# Design review: a minibinder for a DUF928 domain-containing protein

The target was a DUF928 domain-containing protein from Calotrichaceae.

Target sequence: MLNKKYLRFMLILLFATSFVTTDSFSNLTSTQTFAQVRVADFFGLWRRKDERKVSRTSRSGGVCPITPGIFETYLLWHERPLFVWKSSGNQDANLVVREYDSQTEVWRQPVNTSAQKFVYGAEKALEPGKLYQWQLVNKSRGLNESVTFQIMSETERAKIQSGLQALEQNSKLAKLSPEDIALKKAHYFLDYQIKHQNSDRTYLPWSDALQSLYEVDKPSASFVEQRDKFIVSLCSSNSTASK

Starting binder: MTWQELQVDIWVLREEIKYEGERELLRQIEALRQEFRREKEATGGTDEAVLRRLERRFFRILRKFRRALRRKAAQ

The two are predicted to dock like this:
């Protein structure tokens, strides 16, 4: 289990590094080194979590779905989710989103599977509280099994929105870099606990933590490399074994 | 509980039953899921008496599942 003191120590280190970046040329090199260390430590802590049991899907068709709805939880704060997959192929497809119950298609987006990701882009955002499914399809053939996810209720979303607003205000005062802000948002989501009323489990918004790492303008090469290594590791370590 | 809330609860319970390998309970929750779908379509999701019946069936399955988990933990 992660030690909260260790996480706070890591955040204090990031804060102090941000204040030093204005002084000299060597600060750029030191800042990049600290950022790379922090990113690697973050993903190391993330890999130690073993709660990956909300849904299991096969990788038939050469597509390994990553988010949303695969790891830890089906619940999302984002009303416009980031869909992430890994593909061994380069083919034209459609990213399709449907309501779970009716199977009514709410969005269809042409993509090439080599793009590896796409943000939900329909005119209307997905609705709070509803279950949805996503899938990459080539004509009528699914390249992966449908993956189910839920947008959080409006009440739960409002609680997280308040937490993110506080985090963003503090980050402004501390003059954190965009990469540091993204890491703090990801930590916020990984530490957030959602209790489902008729389950003895608590859930966390794993997919939102990952999506936060894609909301960095002009990320450094080391940040992208560590993020991409993490994504690739999920497909090679993705297991169908039950407990 | 609303129709949407019950739909989510049924889906979550089904996934937890699948993870635990409770095959008989999986048949029961799957039958409930199919009845829920039919009744929601037939009534437009507006018949409170039907919703209450489906809800009672959900809680019966949930109680059976919780008992099964307690038995496993005692072993």
């Amino acid at each position: 289990m992660l030690n909260k003191k260790y996480l706070r120590f890591m955040l204090i280190l990031l804060f102090a590094t941000s204040f030093v970046t204005t002084d000299s040329f060597s600060n750029l090199t030191s800042t990049q080194t600290f950022a790379q260390v922090r990113v690697a430590d973050f993903f190391g802590l993330w890999r130690r979590k073993d709660e990956r049991k909300v849904s299991r899907t096969s990788r038939s068709g050469g597509v390994c779905p990553i988010t949303p709805g695969i790891f830890e939880t089906y619940l999302l704060w984002h009303e416009r989710p980031l869909f992430v997959w890994k593909s061994s192929g380069n083919q034209d497809a459609n990213l399709v989103v449907r309501e779970y119950d009716s199977q009514t298609e709410v969005w269809r987006q042409p993509v090439n599977t080599s793009a590896q990701k796409f943000v939900y882009g329909a005119e209307k955002a997905l609705e709070p509280g509803k279950l949805y499914q996503w899938q990459l399809v080539n004509k009528s053939r699914g390249l992966n099994e449908s993956v189910t996810f839920q947008i959080m209720s409006e009440t739960e979303r409002a609680k997280i929105q308040s937490g993110l607003q506080a985090l963003e205000q503090n980050s402004k005062l501390a003059k954190l870099s965009p990469e540091d802000i993204a890491l703090k948002k990801a930590h916020y989501f990984l530490d957030y606990q959602i209790k489902h009323q008729n389950s003895d489990r608590t859930y966390l918004p794993w997919s939102d933590a990952l999506q936060s790492l894609y909301e960095v303008d002009k990320p450094s090469a080391s940040f992208v490399e560590q993020r991409d290594k993490f994504i690739v590791s999920l497909c090679s370590s993705n297991s169908t074994a039950s407990k | 509980m609303t129709w949407q809330e019950l739909q989510v609860d049924i889906w979550v319970l089904r996934e937890e039953i699948k993870y635990e390998g409770e095959r008989e309970l999986l048949r029961q929750i799957e039958a409930l899921r199919q009845e829920f779908r039919r009744e929601k379509e037939a009534t437009g999701g507006t018949d409170e008496a039907v919703l209450r019946r489906l809800e009672r069936r959900f809680f019966r399955i949930l109680r059976k599942f919780r008992r099964a988990l307690r038995r496993k933990a005692a072993q």

All structures and outcomes here were computed from predicted models of the interface, and none was measured.

## The target's H196–Y203 loop and the neighboring hydrophobic patch

Under E20I and F58I, predicted affinity fell below that of the template, the best design so far and at this point the starting binder. On binder helix 1, E20 had only grazed target R201, and I20 made no lasting contact. On helix 3, F58 had rested against target N198, a contact that both I58 and its neighbor F59 lacked in the variant. The smaller side chain may have left this loop less well supported.

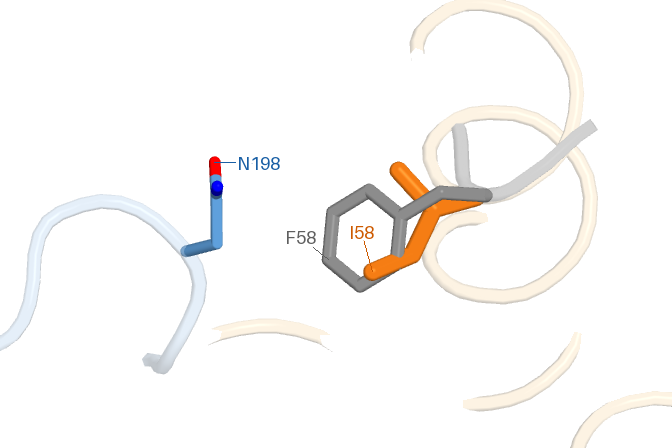
F58I beside target N198, with the old side chain in gray, the new one in orange and the target in blue. Here and below, any dashes link polar atoms that lie close in one sampled model; the description keeps to bonds found in a majority of the models.

The binder bearing W11F, E16L and L62I was predicted to hold the target less well than the template. F11 kept the tryptophan's contacts with target Y74, Y100, L131 and T148, and I62 still met target N198. L16 exchanged hydrogen bonds to target S199 and Y203 for packing against F71 and R201. Elsewhere, binder K40 lost its salt bridge to target D101. No single change could be blamed.

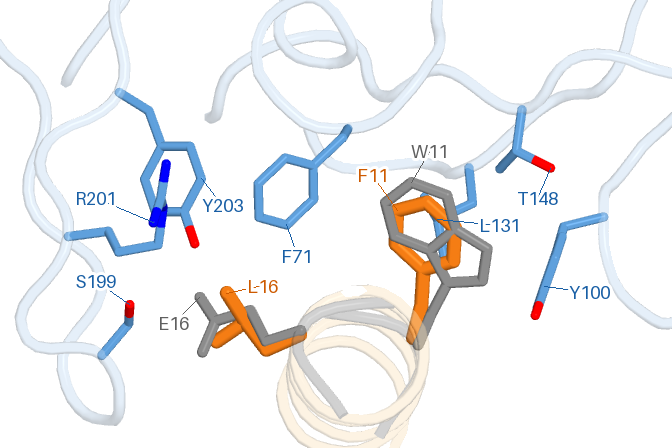
W11F and E16L among target F71, Y100, L131, T148, S199, R201 and Y203.

Modelled binding under V12P and F59Y was severely impaired. Binder V12 had sat against target Y74 and H196, and binder F59 against target N198, but the variant could not be placed reliably. Proline lacks the backbone NH that a helix needs for hydrogen bonding, so distortion of helix 1 was a plausible cause.

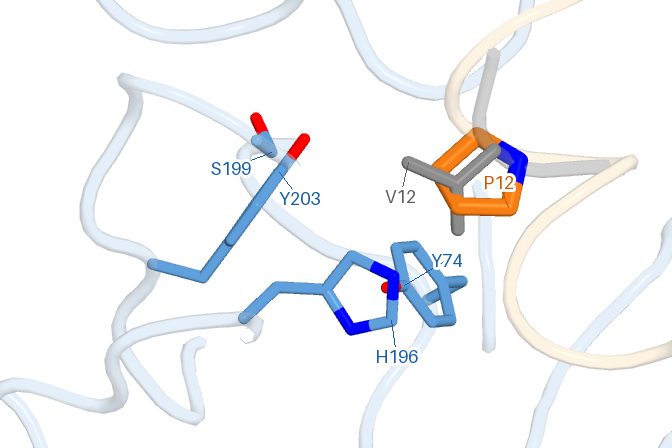
V12P, with the variant laid onto the template's pose, near target Y74, H196, S199 and Y203.

## Along helix 1 and its flanks

With Q4R and E16K, predicted binding weakened sharply. Binder Q4 had hydrogen-bonded to the backbone of target G129, and binder E16 to target S199 and Y203. No dependable pose emerged to show what replaced these bonds, although a lysine at position 16 might have been repelled by target R201.

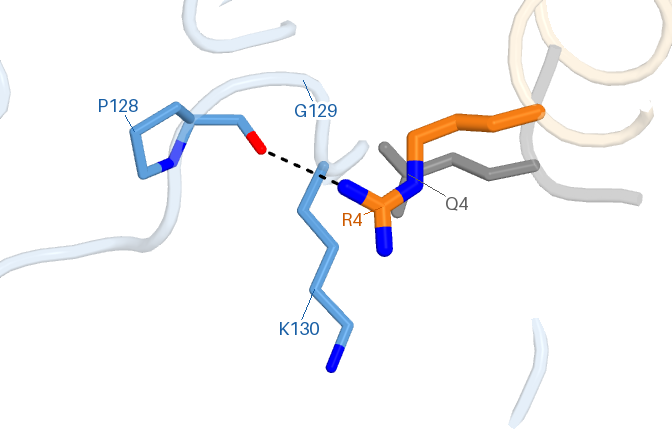
Q4R near target P128, G129 and K130.

The variant with Q7R, R27Q and R37Q was compared with the template, and its computed binding was judged about equivalent. Binder Q7 had touched target Y100 and hydrogen-bonded to D101. R7 gave up Y100 and formed a salt bridge with D101, perhaps an even trade. On helix 2, position 27 stayed clear of the target and Q37 merely brushed target D101. The template was retained.

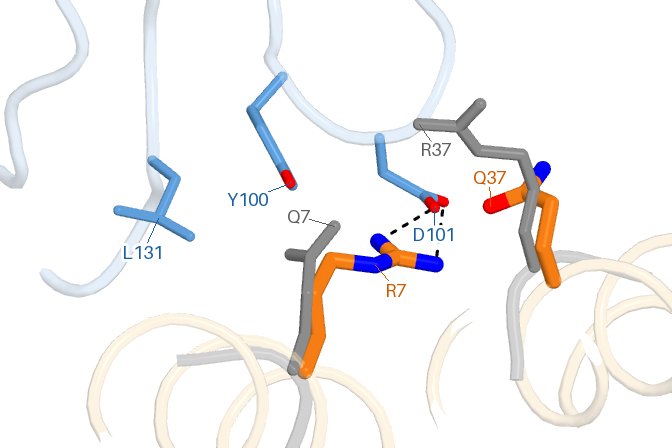
Q7R and R37Q near target Y100, D101 and L131.

Under V12S and Y19S, expected affinity went down. S12 hydrogen-bonded to target Y203 in place of the valine's packing against Y74 and H196, while position 19 remained peripheral. The pose shifted, and binder R66 lost its salt bridge to target D200. A small polar group seemed a poor substitute for a nonpolar one beside these rings.

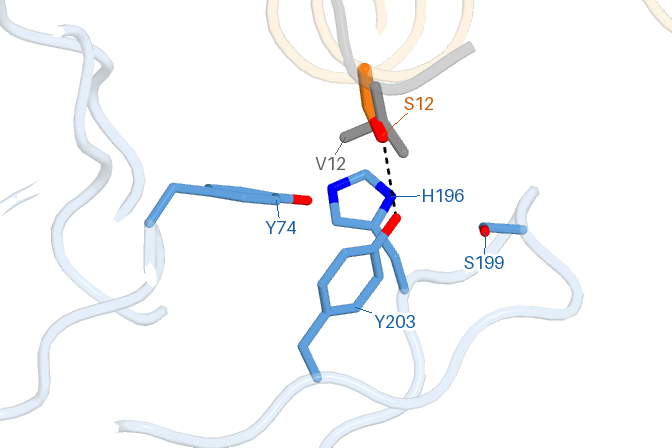
V12S near target Y74, H196, S199 and Y203.

## The charged rim at target E72, D200 and R201

The binder bearing Q4R, Y19R and R66Y was predicted to bind far worse than the template. The changes replaced the glutamine bonded to target G129, a tyrosine skimming target K53 and R201, and the arginine paired with target D200. Without a trustworthy pose, the contacts could not explain the decline.

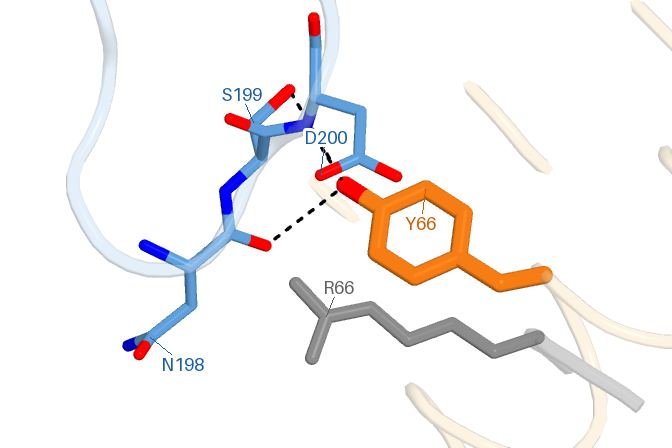
R66Y near target N198, S199 and D200.

Predicted binding under Y19R and F59Y was improved, and this variant became the template. Where the tyrosine had made only glancing contact, R19 lay against target E72 and formed a salt bridge with it. Y59 touched target N198 as the phenylalanine had. The new charge pair probably outweighed both the nearby like charge of target R201 and the loss of binder R66's bridge to target D200, though neither change was tested alone.

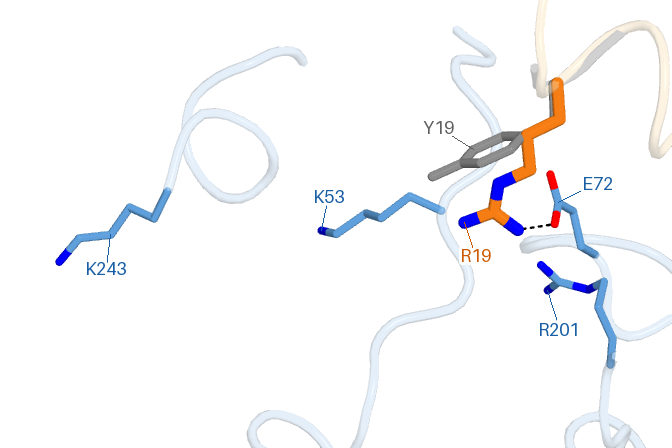
Y19R among target K53, E72, R201 and K243.

## The polar loop positions N198 and D101 of the target

With D9K and R37K, modelled binding weakened. Binder D9 had hydrogen-bonded to target H196 and N198, whereas K9 scarcely reached target Q197. K37 lost the arginine's hydrogen bond to the backbone of target D101. The binder also shifted, taking its Q4 away from target G129 and K130. A short hydrogen-bond acceptor at position 9 may have helped keep helix 1 in register.

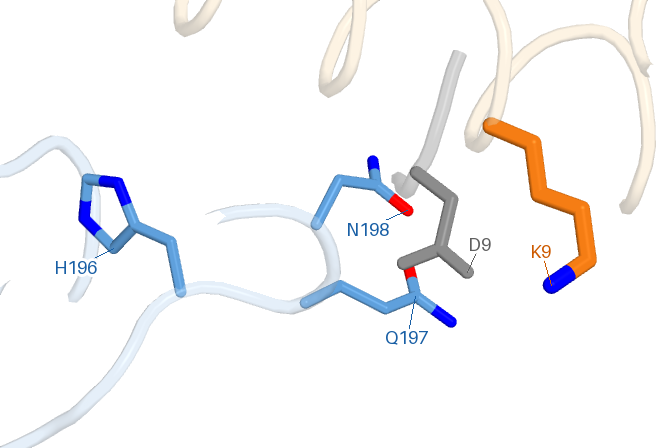
D9K near target H196, Q197 and N198.

The R14K and R37F variant was judged better in computed binding and became the template. K14 only grazed target Y100, but F37 replaced the arginine's backbone hydrogen bond with packing against target D101 and S102. Binder R33 took over from K40 as the salt-bridge partner of target D101, and binder E16 gained a bridge to target R201. The ring's broad contact with the loop looked the likelier contributor.

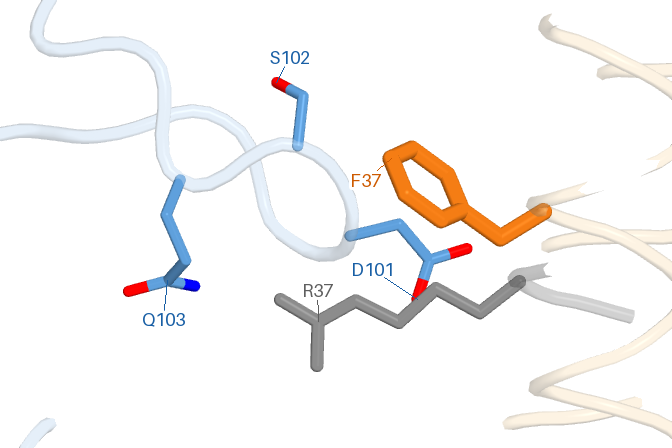
R37F beside target D101, S102 and Q103.

## The target surface from L131 to F71

Under Q4H, V8I and F36G, predicted affinity dropped steeply. H4 hydrogen-bonded to the backbone of target G129, while I8 kept target L131 but lost Q150. G36 gave up a faint contact with target D101, and the bonds from binder Q7 and R33 to that aspartate disappeared, as did binder E16's bridge to target R201. Glycine may have loosened helix 2, or isoleucine may have fitted poorly in the valine's place.

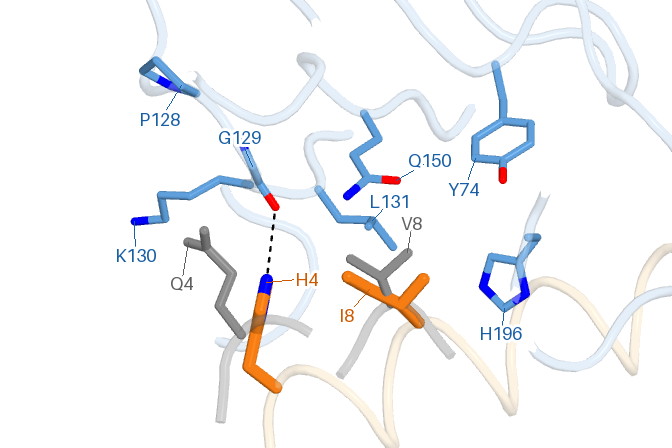
V8I and Q4H near target Y74, G129, K130, L131, Q150 and H196.

The binder bearing E16L, F36H and L69K was predicted to hold the target better than the template, and replaced it. L16 gave up the glutamate's polar bonds but nestled against target F71, S199 and R201. H36 made no lasting contact, and binder Y59 left target N198. On helix 3, K69 formed a salt bridge with target D200, where the leucine had had no steady partner. Since E16L had also appeared in a weaker variant, the gain may have depended on this bridge or on the changed template.

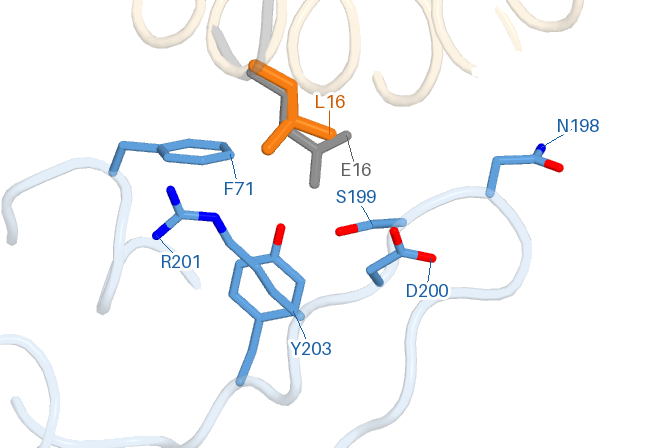
E16L among target F71, N198, S199, D200, R201 and Y203.

Computed binding under V8K, F37L and L62P was greatly impaired. K8 kept the valine's partners, added target Y74 and hydrogen-bonded to H196, but brought a charge into a largely nonpolar patch. L37 lost target S102, P62 lost target N198, and binder Q4 lost its hydrogen bond to target G129. Burying a lysine or kinking helix 3 could have cost more than the added contacts returned.

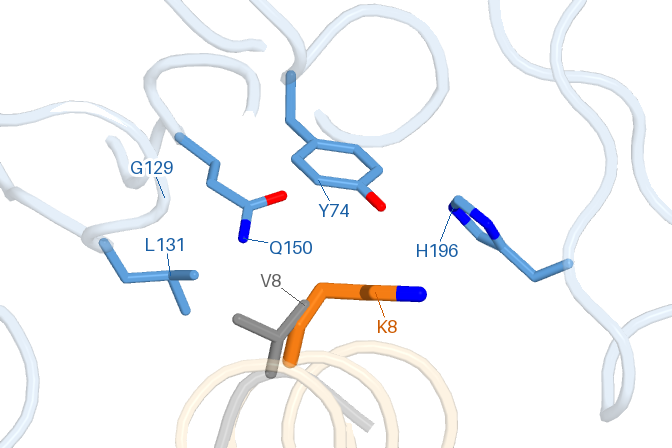
V8K among target Y74, G129, L131, Q150 and H196.

## The target's G129–K130 strand edge

With Q4R and R66A, predicted binding weakened greatly. R4 exchanged the hydrogen bond to target G129 for one to the backbone of P128 and formed a salt bridge with target E127, but lay close to the positive charge of target K130. A66 lost only faint contacts with target Q197 and N198. Every variant containing Q4R fared far worse, consistent with repulsion, although the change was never isolated.

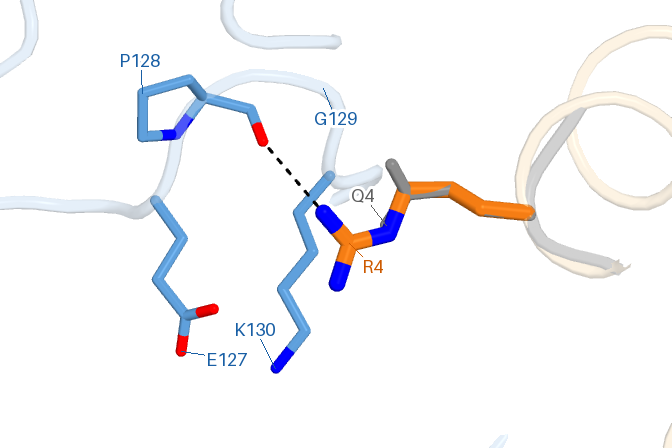
Q4R, with the old binder laid onto the new pose, near target E127, P128, G129 and K130.

The Q4L and W11F variant was judged about equal in modelled binding to the template, which was kept. L4 lost the backbone hydrogen bond but still lay against target G129 and K130. F11 retained the tryptophan's contacts with target F71, Y74, Y100, L131 and T148. Preserved packing apparently sufficed at both positions.

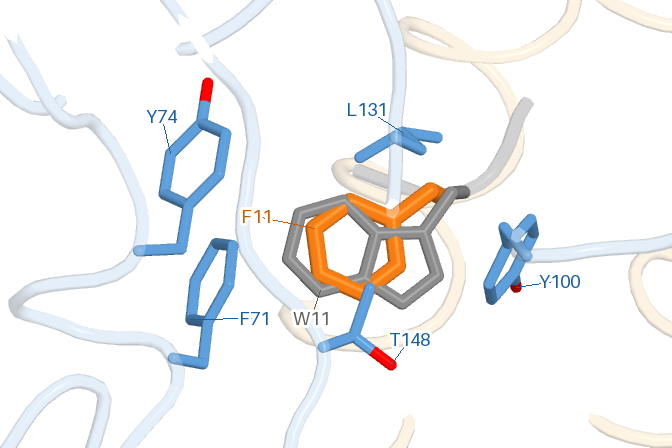
W11F among target F71, Y74, Y100, L131 and T148.

Under Q4Y and R66Q, expected affinity declined. Y4 touched target K130 but no longer G129, and Q66 lost the arginine's light contacts, while binder Y59 returned to target N198. The bulky ring may have fitted the strand edge less well than glutamine or leucine, though a cost at position 66 could not be excluded.

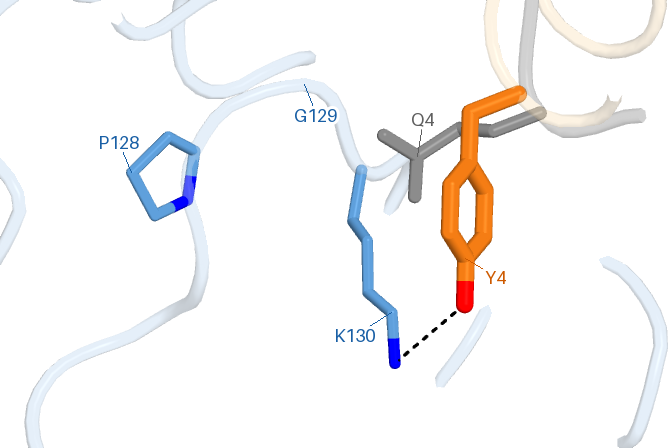
Q4Y near target P128, G129 and K130.

## The whole interface

The best design carried R14K, E16L, Y19R, F36H, R37F, F59Y and L69K. Its interface was modelled with confidence, and its predicted binding was far better than the starting binder's.

Final binder: MTWQELQVDIWVLKELIKREGERELLRQIEALRQEHFREKEATGGTDEAVLRRLERRFYRILRKFRRAKRRKAAQ

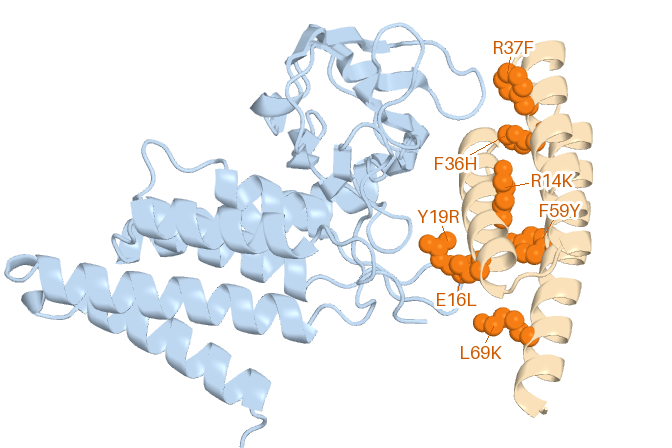
The final complex, with the target in pale blue, the binder in pale orange and the side chains that differ from the start as orange spheres.

The predictions favored a nonpolar face on binder helix 1. Position 11 took an aromatic ring, tryptophan or apparently phenylalanine, against target F71, Y74, Y100, L131 and T148, with valines at binder positions 8 and 12 and room for leucine at 16. Beside this face, they favored glutamine or leucine at 4 against target G129, a hydrogen-bond donor at 7 for target D101, and aspartate at 9 for target N198.

At the rim, the favored design matched target acids with positive side chains: binder R19 with target E72, R33 with target D101, and K69 with target D200. Binder F37 covered target D101 and S102, while binder F58 and L62 supported target N198.

The predictions disfavored proline within the helices, glycine at binder position 36, arginine or tyrosine at 4, lysine at 8, 9 or 16, and serine at 12. Because every variant combined changes, each of these preferences remained an inference.